The target is the Ulp1 protease family C-terminal catalytic domain-containing protein of Heracleum sosnowskyi, possibly just one domain of it: MLVANKSKRFILAPYIQDDHWMLLLFCLYESVIYVFDSLRKERKIRLTTPARTAFKLYVPEGGLRNNRKEFLWHHTEVQCPQQEGGTECGFYVMRYMHDIVMLSQKNPNVNWKVGLGSRSYTKKEINEIRELWAKCFTLECL

The starting design is a 92-residue minibinder: GDDERRRILERADRKLSRLIQRAQSGRPPSSSLPDSDIAVIFISSRPIPPVTASEVFSFFRGDEFPDPETAKKVMAFFLPVLFLAFYRLLES

Computed backbone of the complex, before any changes:
């Protein structure tokens, strides 16, 4: 089964390209994709064909907003915490996902261009998400 | 003893393999938030190599991998796969 629920408003998609993790947030009602990139720079994001096929199942029957043929991408203008080291992108994506879910539950109209702010996560904040995922792994796998 | 520990790790390996397989399929987790506005799917330009539960657990403990490049690759490559189970913790 490729589609679980047509009523979804958002898709969170962890994405790895060139050994660098990023997070894609698809805003289906707005037909927009936000890229949360902890080492923000100009990059060409290339979705695989299976991913493009899966996303077509979430597009409303009337097509994209304003008769666009493709989603509108926001990348370098998206404010999000930036990593200071070279190896932390996976942890940044983990924390982005947590924070986006929490914000979306509290505020239905978050402006995702600025919603996470630009302050780097502290070591404590990164360790909190590491511990949360270790707990999840323990519950699911041990 | 050692036999019981081995059985626990083998069960964990099977569960982890199912999570990775599900993530690679592009489908939402089966235990996802059905009433949530959010779907989670995984996108990768290449297959996720297998990883054992012992390796994942050592990663979250952080300090015992034999070299930093191996730790970086496993951490950066597999951690978002584990995010697919994340929904269950957010529901609680």
């Amino acid at each position: 089964m490729l589609v679980a629920n047509k009523s979804k408003r958002f898709i969170l998609a962890p994405y790895i390209q060139d050994d660098h993790w990023m997070l894609l947030l698809f805003c289906l009602y707005e037909s927009v994709i936000y890229v949360f990139d902890s080492l923000r720079k100009e990059r060409k994001i290339r979705l695989t064909t299976p991913a493009r096929t899966a996303f077509k199942l979430y597009v409303p029957e009337g097509g994209l907003r304003n008769n666009r043929k493709e989603f509108l991408w926001h990348h370098t203008e998206v404010q999000c915490p930036q990593q200071e080291g070279g190896t932390e992108c996976g942890f940044y994506v983990m924390r982005y996902m947590h924070d986006i879910v929490m914000l979306s539950q509290k505020n239905p109209n978050v402006n995702w261009k600025v919603g996470l702010g630009s302050r780097s996560y502290t070591k404590k904040e990164i360790n909190e998400i590491r511990e949360l995922w270790a707990k999840c792994f323990t519950l699911e796998c041990l | 003893g050692d036999d019981e520990r081995r059985r626990i790790l083998e069960r964990a390996d099977r569960k982890l393999s199912r999570l990775i397989q599900r993530a690679q399929s592009g489908r939402p987790p089966s235990s996802s938030l059905p009433d949530s506005d959010i779907a989670v799917i995984f996108i990768s330009s290449r297959p996720i190599p297998p990883v054992t539960a012992s390796e994942v657990f050592s990663f979250f403990r952080g300090d015992e991998f034999p070299d930093p490049e191996t730790a970086k690759k496993v951490m950066a490559f597999f951690l978002p796969v584990l995010f697919l189970a994340f929904y269950r913790l957010l529901e609680s």

The binder's strand pairs with the target's at F10 and L12, while its three helices meet a largely hydrophobic surface including target M97, V101, W133, F137 and C141. Target D19 and E140 provide salt bridges. No affinity has been measured here; every structure and binding outcome is a prediction. Swaps always refer to the binder.

## Variant 1

P34D/F60W/L90Q is predicted to leave binding about the same. Binder D34 makes a backbone hydrogen bond to target K8, and W60 reaches target F137 as well as W133 and A134, but polar Q90 gives up leucine's contact with target V101. Gains and losses may cancel, and the start remains the running best.

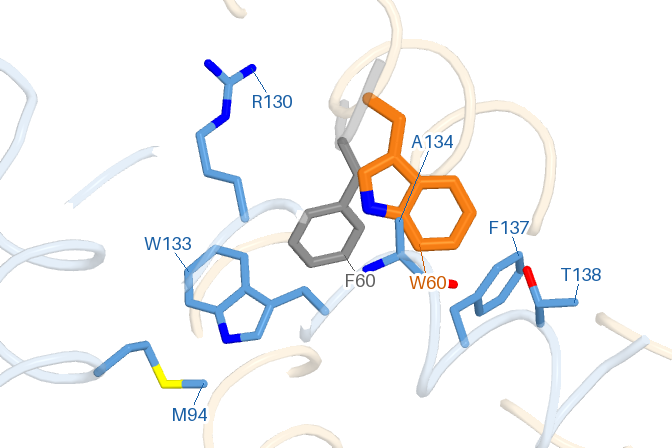
F60W near target W133, A134 and F137, with the old side chain gray, the new one orange and target residues blue. Each close-up shows one of several predicted models, with close polar atoms joined by dashes; the text counts only contacts that most of the models share.

## Variant 2

I41L/V56S/F60L makes little predicted difference and is set aside. On the binder's strand, L41 keeps its backbone pairing with target L12 but trades target I11 for A54 and F55. In helix 2, the smaller S56 and L60 both touch target F137.

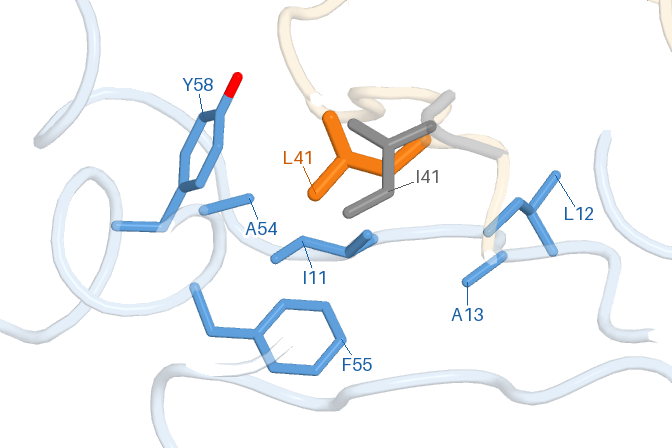
I41L among target I11, L12, A54 and F55.

## Variant 3

I41V/L79F/F83P is predicted to improve binding greatly and becomes the running best. Binder L79 had no lasting contact, whereas F79 nestles among target P14, W21, V93, M94 and W133. Binder V41 keeps target I11 and adds F55 and Y58; position 83 only grazes target W133 before and after. Filling a hydrophobic pocket with a ring is the likeliest explanation, but the pose also shifts and no swap is isolated.

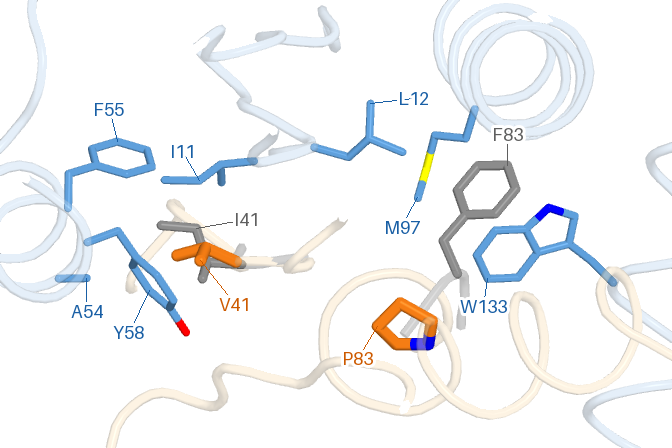
I41V and F83P with target I11, F55, Y58 and W133.

## Variant 4

A76K/L89F is predicted to impair binding and is dropped. Binder K76 gains a salt bridge to target D19, while F89 leaves target K135 and C136 for H98 and M102. The pose shifts, and the binder's E64–F65 loop loses its hold on target I126 and R130, which may outweigh the new charge pair.

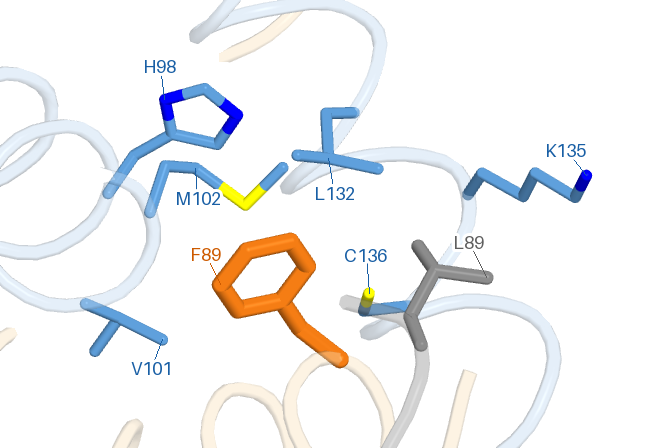
L89F among target H98, M102, L132, K135 and C136.

## Variant 5

With L33F/Y87K, predicted binding holds roughly level, and the running best stays. Binder residue 33 bonds to target K8 through the backbone, which either side chain allows. K87 loses tyrosine's contact with target V101, but binder F86 picks that residue up, perhaps compensating.

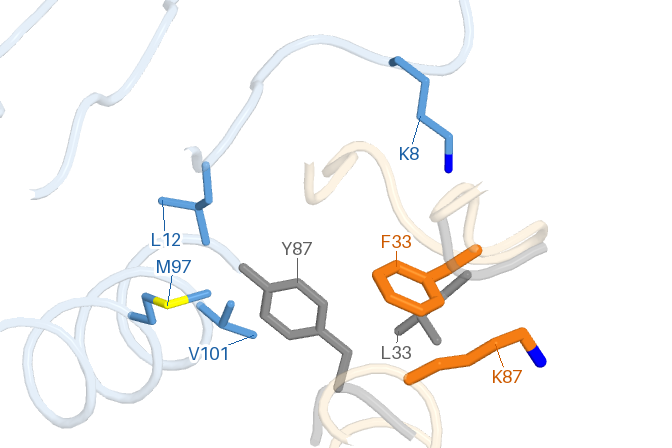
L33F and Y87K with target K8 and V101.

## Variant 6

R61Y/F79P is predicted to impair binding and is discarded. Binder Y61 exchanges a backbone bond to target R130 for contact with A134 and a hydrogen bond to T138. Binder P79 retains only target P14 from the pocket that phenylalanine filled. Emptying that pocket probably costs most, and proline may also disturb helix 3.

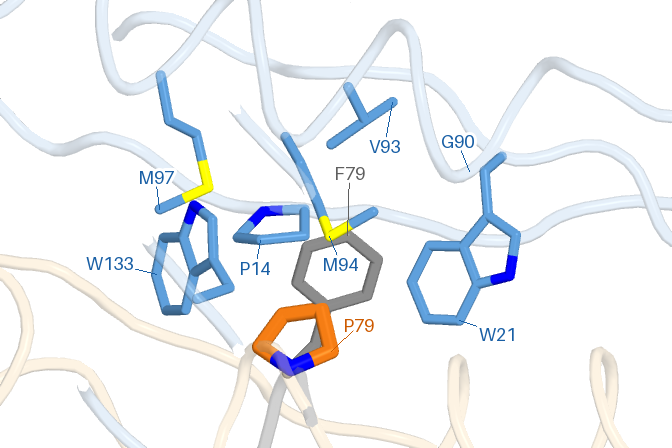
F79P beside target P14, W21, V93, M94 and W133.

## Variant 7

I8F/F60L is predicted to improve binding, making this the running best. Binder I8 only brushed target L142, and F8 has no persistent partner; L60 rests against target A134 just as phenylalanine did. The contacts do not explain the gain, and F60L was also part of the neutral variant 2.

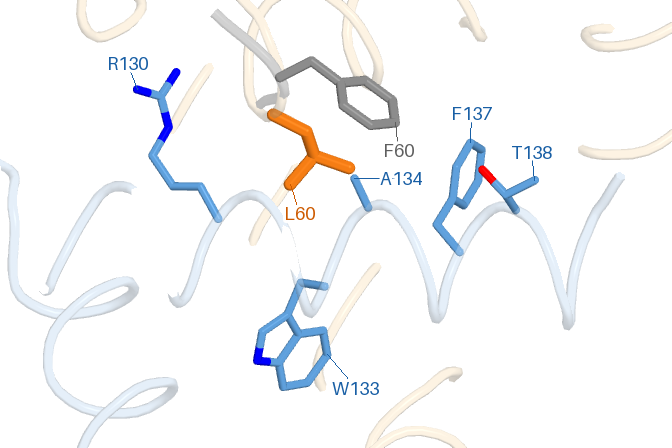
F60L near target R130, W133, A134 and F137.

## Variant 8

A39L/E64W is predicted to impair binding, so neither swap is kept. Binder L39 preserves the strand pairing and the contact with target Y58, and adds K8. In the loop, W64 finds no partner where glutamate grazed target R130, and binder F65 loses target I126. Either a crowded strand or an unsettled loop could be responsible.

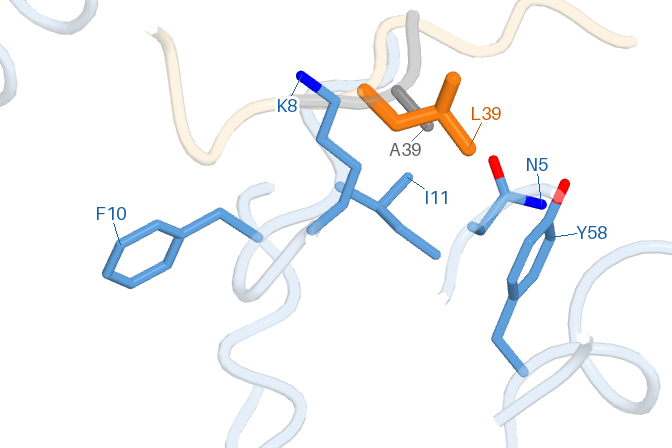
A39L beside target K8, F10, I11 and Y58.

## Variant 9

For V41M/L90N, the prediction is impaired binding, and the running best stands. The longer binder M41 reaches target A54 and L57 but loses F55. Binder N90 keeps only target V101, where leucine also covered H98 and M102. Both may fit less well, though the polar L90Q was tolerated in variant 1, in the earlier pose.

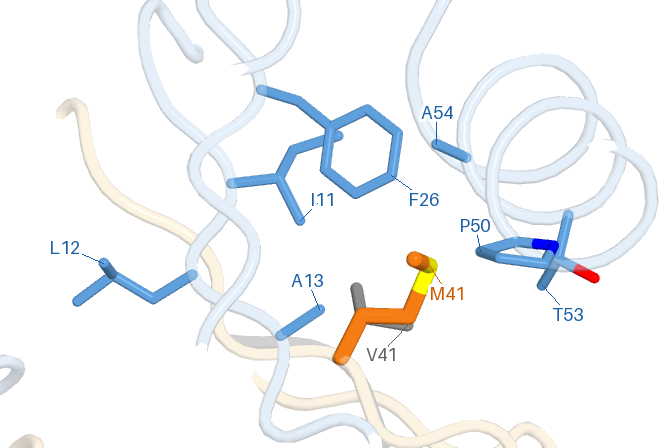
V41M near target I11, L12, A13 and A54.

## Variant 10

L19S/F86L is predicted to impair binding and is left behind. Binder S19 merely skims target C141, which leucine lay against. Binder L86 keeps target M97 and W133 but loses H98, I129, L132 and C136. Both swaps remove hydrophobic bulk, and the ring at 86 looks the greater loss.

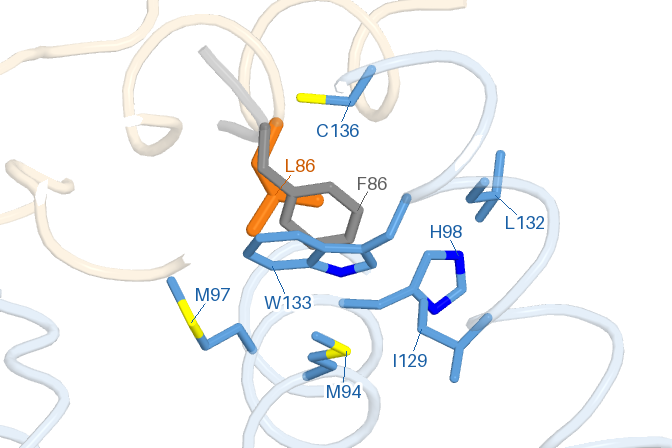
F86L among target M97, H98, I129, L132, W133 and C136.

## Variant 11

V41F/V56Y/F59W is predicted to impair binding severely and is rejected. Binder F41, like methionine before it, trades target F55 for A54. In helix 2, Y56 adds a hydrogen bond to the backbone of target W133, while W59 keeps target F91 but loses M94. All three side chains grow at already occupied sites, which suggests crowding.

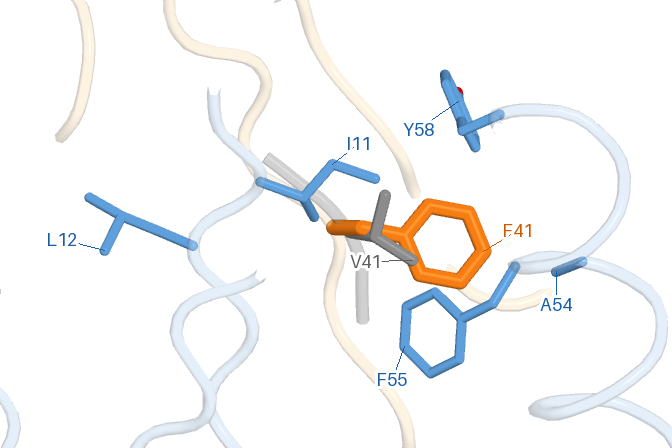
V41F beside target I11, A54, F55 and Y58.

## Variant 12

L82A/L90F is predicted to impair binding and goes no further. Binder A82 still meets target W133 but no longer reaches C136, F137 or E140. Binder F90 touches the same target residues as leucine, H98, V101 and M102, so the truncation at 82 is the more likely cause.

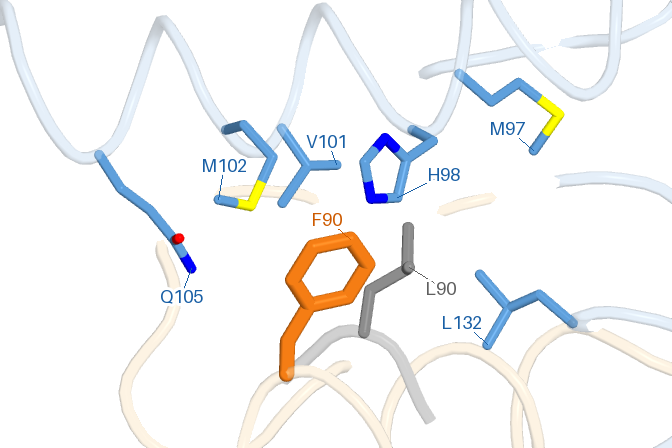
L90F against target H98, V101 and M102.

## Variant 13

P28Y/F78L is predicted to improve binding and takes over as the running best. Binder position 28 has no regular target contact with either residue. Binder L78 largely withdraws from target M94 and W133, and binder L60 now reaches M94. The smaller side chain may let helix 2 settle closer, but neither swap is tested alone.

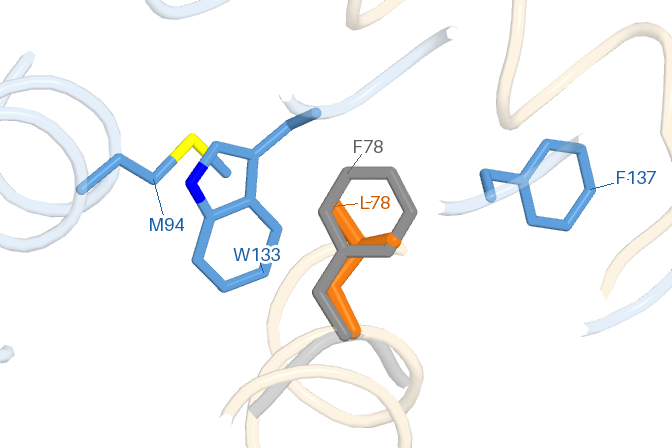
F78L beside target M94, W133 and F137.

## Variant 14

F59L/K72R/R88F is predicted to impair binding and is not retained. Binder L59 keeps its contacts with target F91 and R130, and R72 preserves the salt bridge to target D19. The clearest change is at binder 88, where phenylalanine cannot replace arginine's salt bridge to target E140.

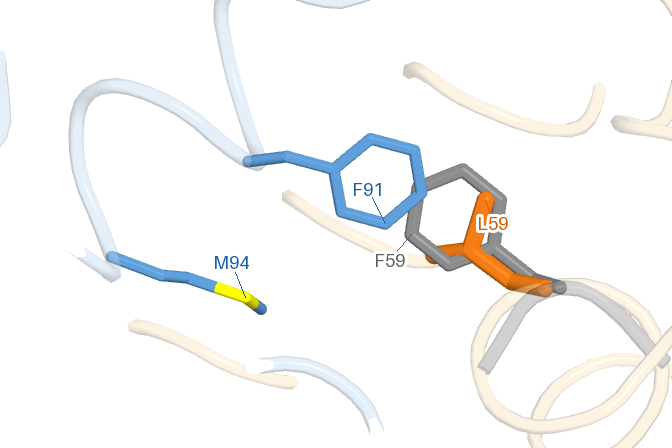
F59L near target F91 and M94.

## Variant 15

Predicted binding is impaired by F57L/R88F/S92A, leaving the running best in place. Binder L57 holds target F137 but loses L142, and position 92 stays clear of the target. Binder F88 settles against target L132, again at the expense of the E140 salt bridge.

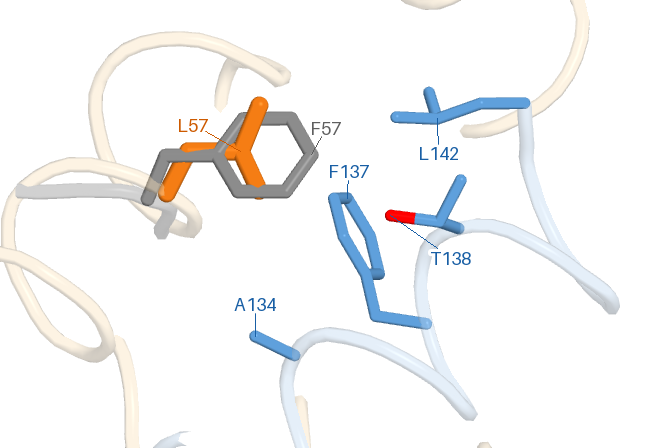
F57L near target F137 and L142.

## Variant 16

Y87R/R88F is predicted to impair binding and is not carried forward. Binder R87 loses target V101, and F88 lies against target C136 and L139 instead of pairing with E140. A similar loss at 87 was tolerated in variant 5, and every variant containing R88F fares worse. That implicates the salt bridge, although R88F never appears alone.

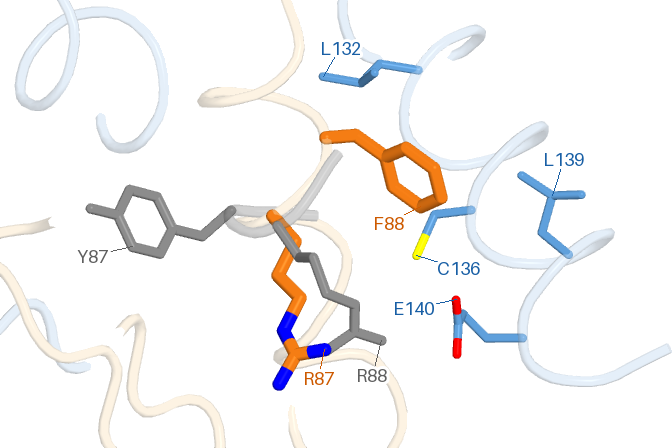
R88F and Y87R with target L132, C136, L139 and E140, the old binder laid onto the new pose.

## What the target wants

The overall best is variant 13, which carries I8F/P28Y/I41V/F60L/F78L/L79F/F83P. It has a confidently modelled interface and is predicted to bind far better than the start.

Its sequence is: GDDERRRFLERADRKLSRLIQRAQSGRYPSSSLPDSDIAVVFISSRPIPPVTASEVFSFLRGDEFPDPETAKKVMAFLFPVLPLAFYRLLES

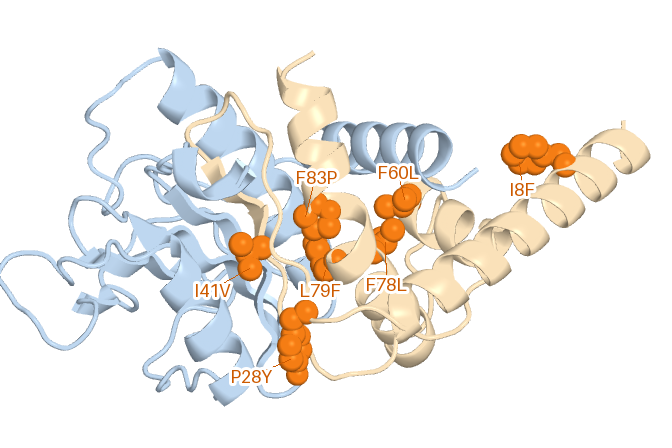
The final complex, with the target pale blue, the binder pale orange and side chains that differ from the start as orange spheres.

The predictions favor a binder strand paired with target F10 and L12, with a small residue at binder 39 and a compact valine at 41 facing target I11, F55 and Y58. Helix 3 carries much of the hydrophobic interface. The favored binder has an aromatic ring at 79 among target P14, W21, V93, M94 and W133, another at 86 against target M97, H98, I129 and W133, and leucines at 82 and 90. At the edges, binder R88 pairs with target E140 and binder K72 with target D19, while binder F57 covers target F137 and L142.

The predictions argue against shrinking binder 79, 82 or 86, putting methionine or phenylalanine at 41, enlarging 56 and 59 alongside it, or trading the charge at 88 for a ring. Leucine suffices at binder 60 and 78, so extra bulk appears useful only where the target has room for it. Because the swaps came in groups, each of these preferences remains an inference.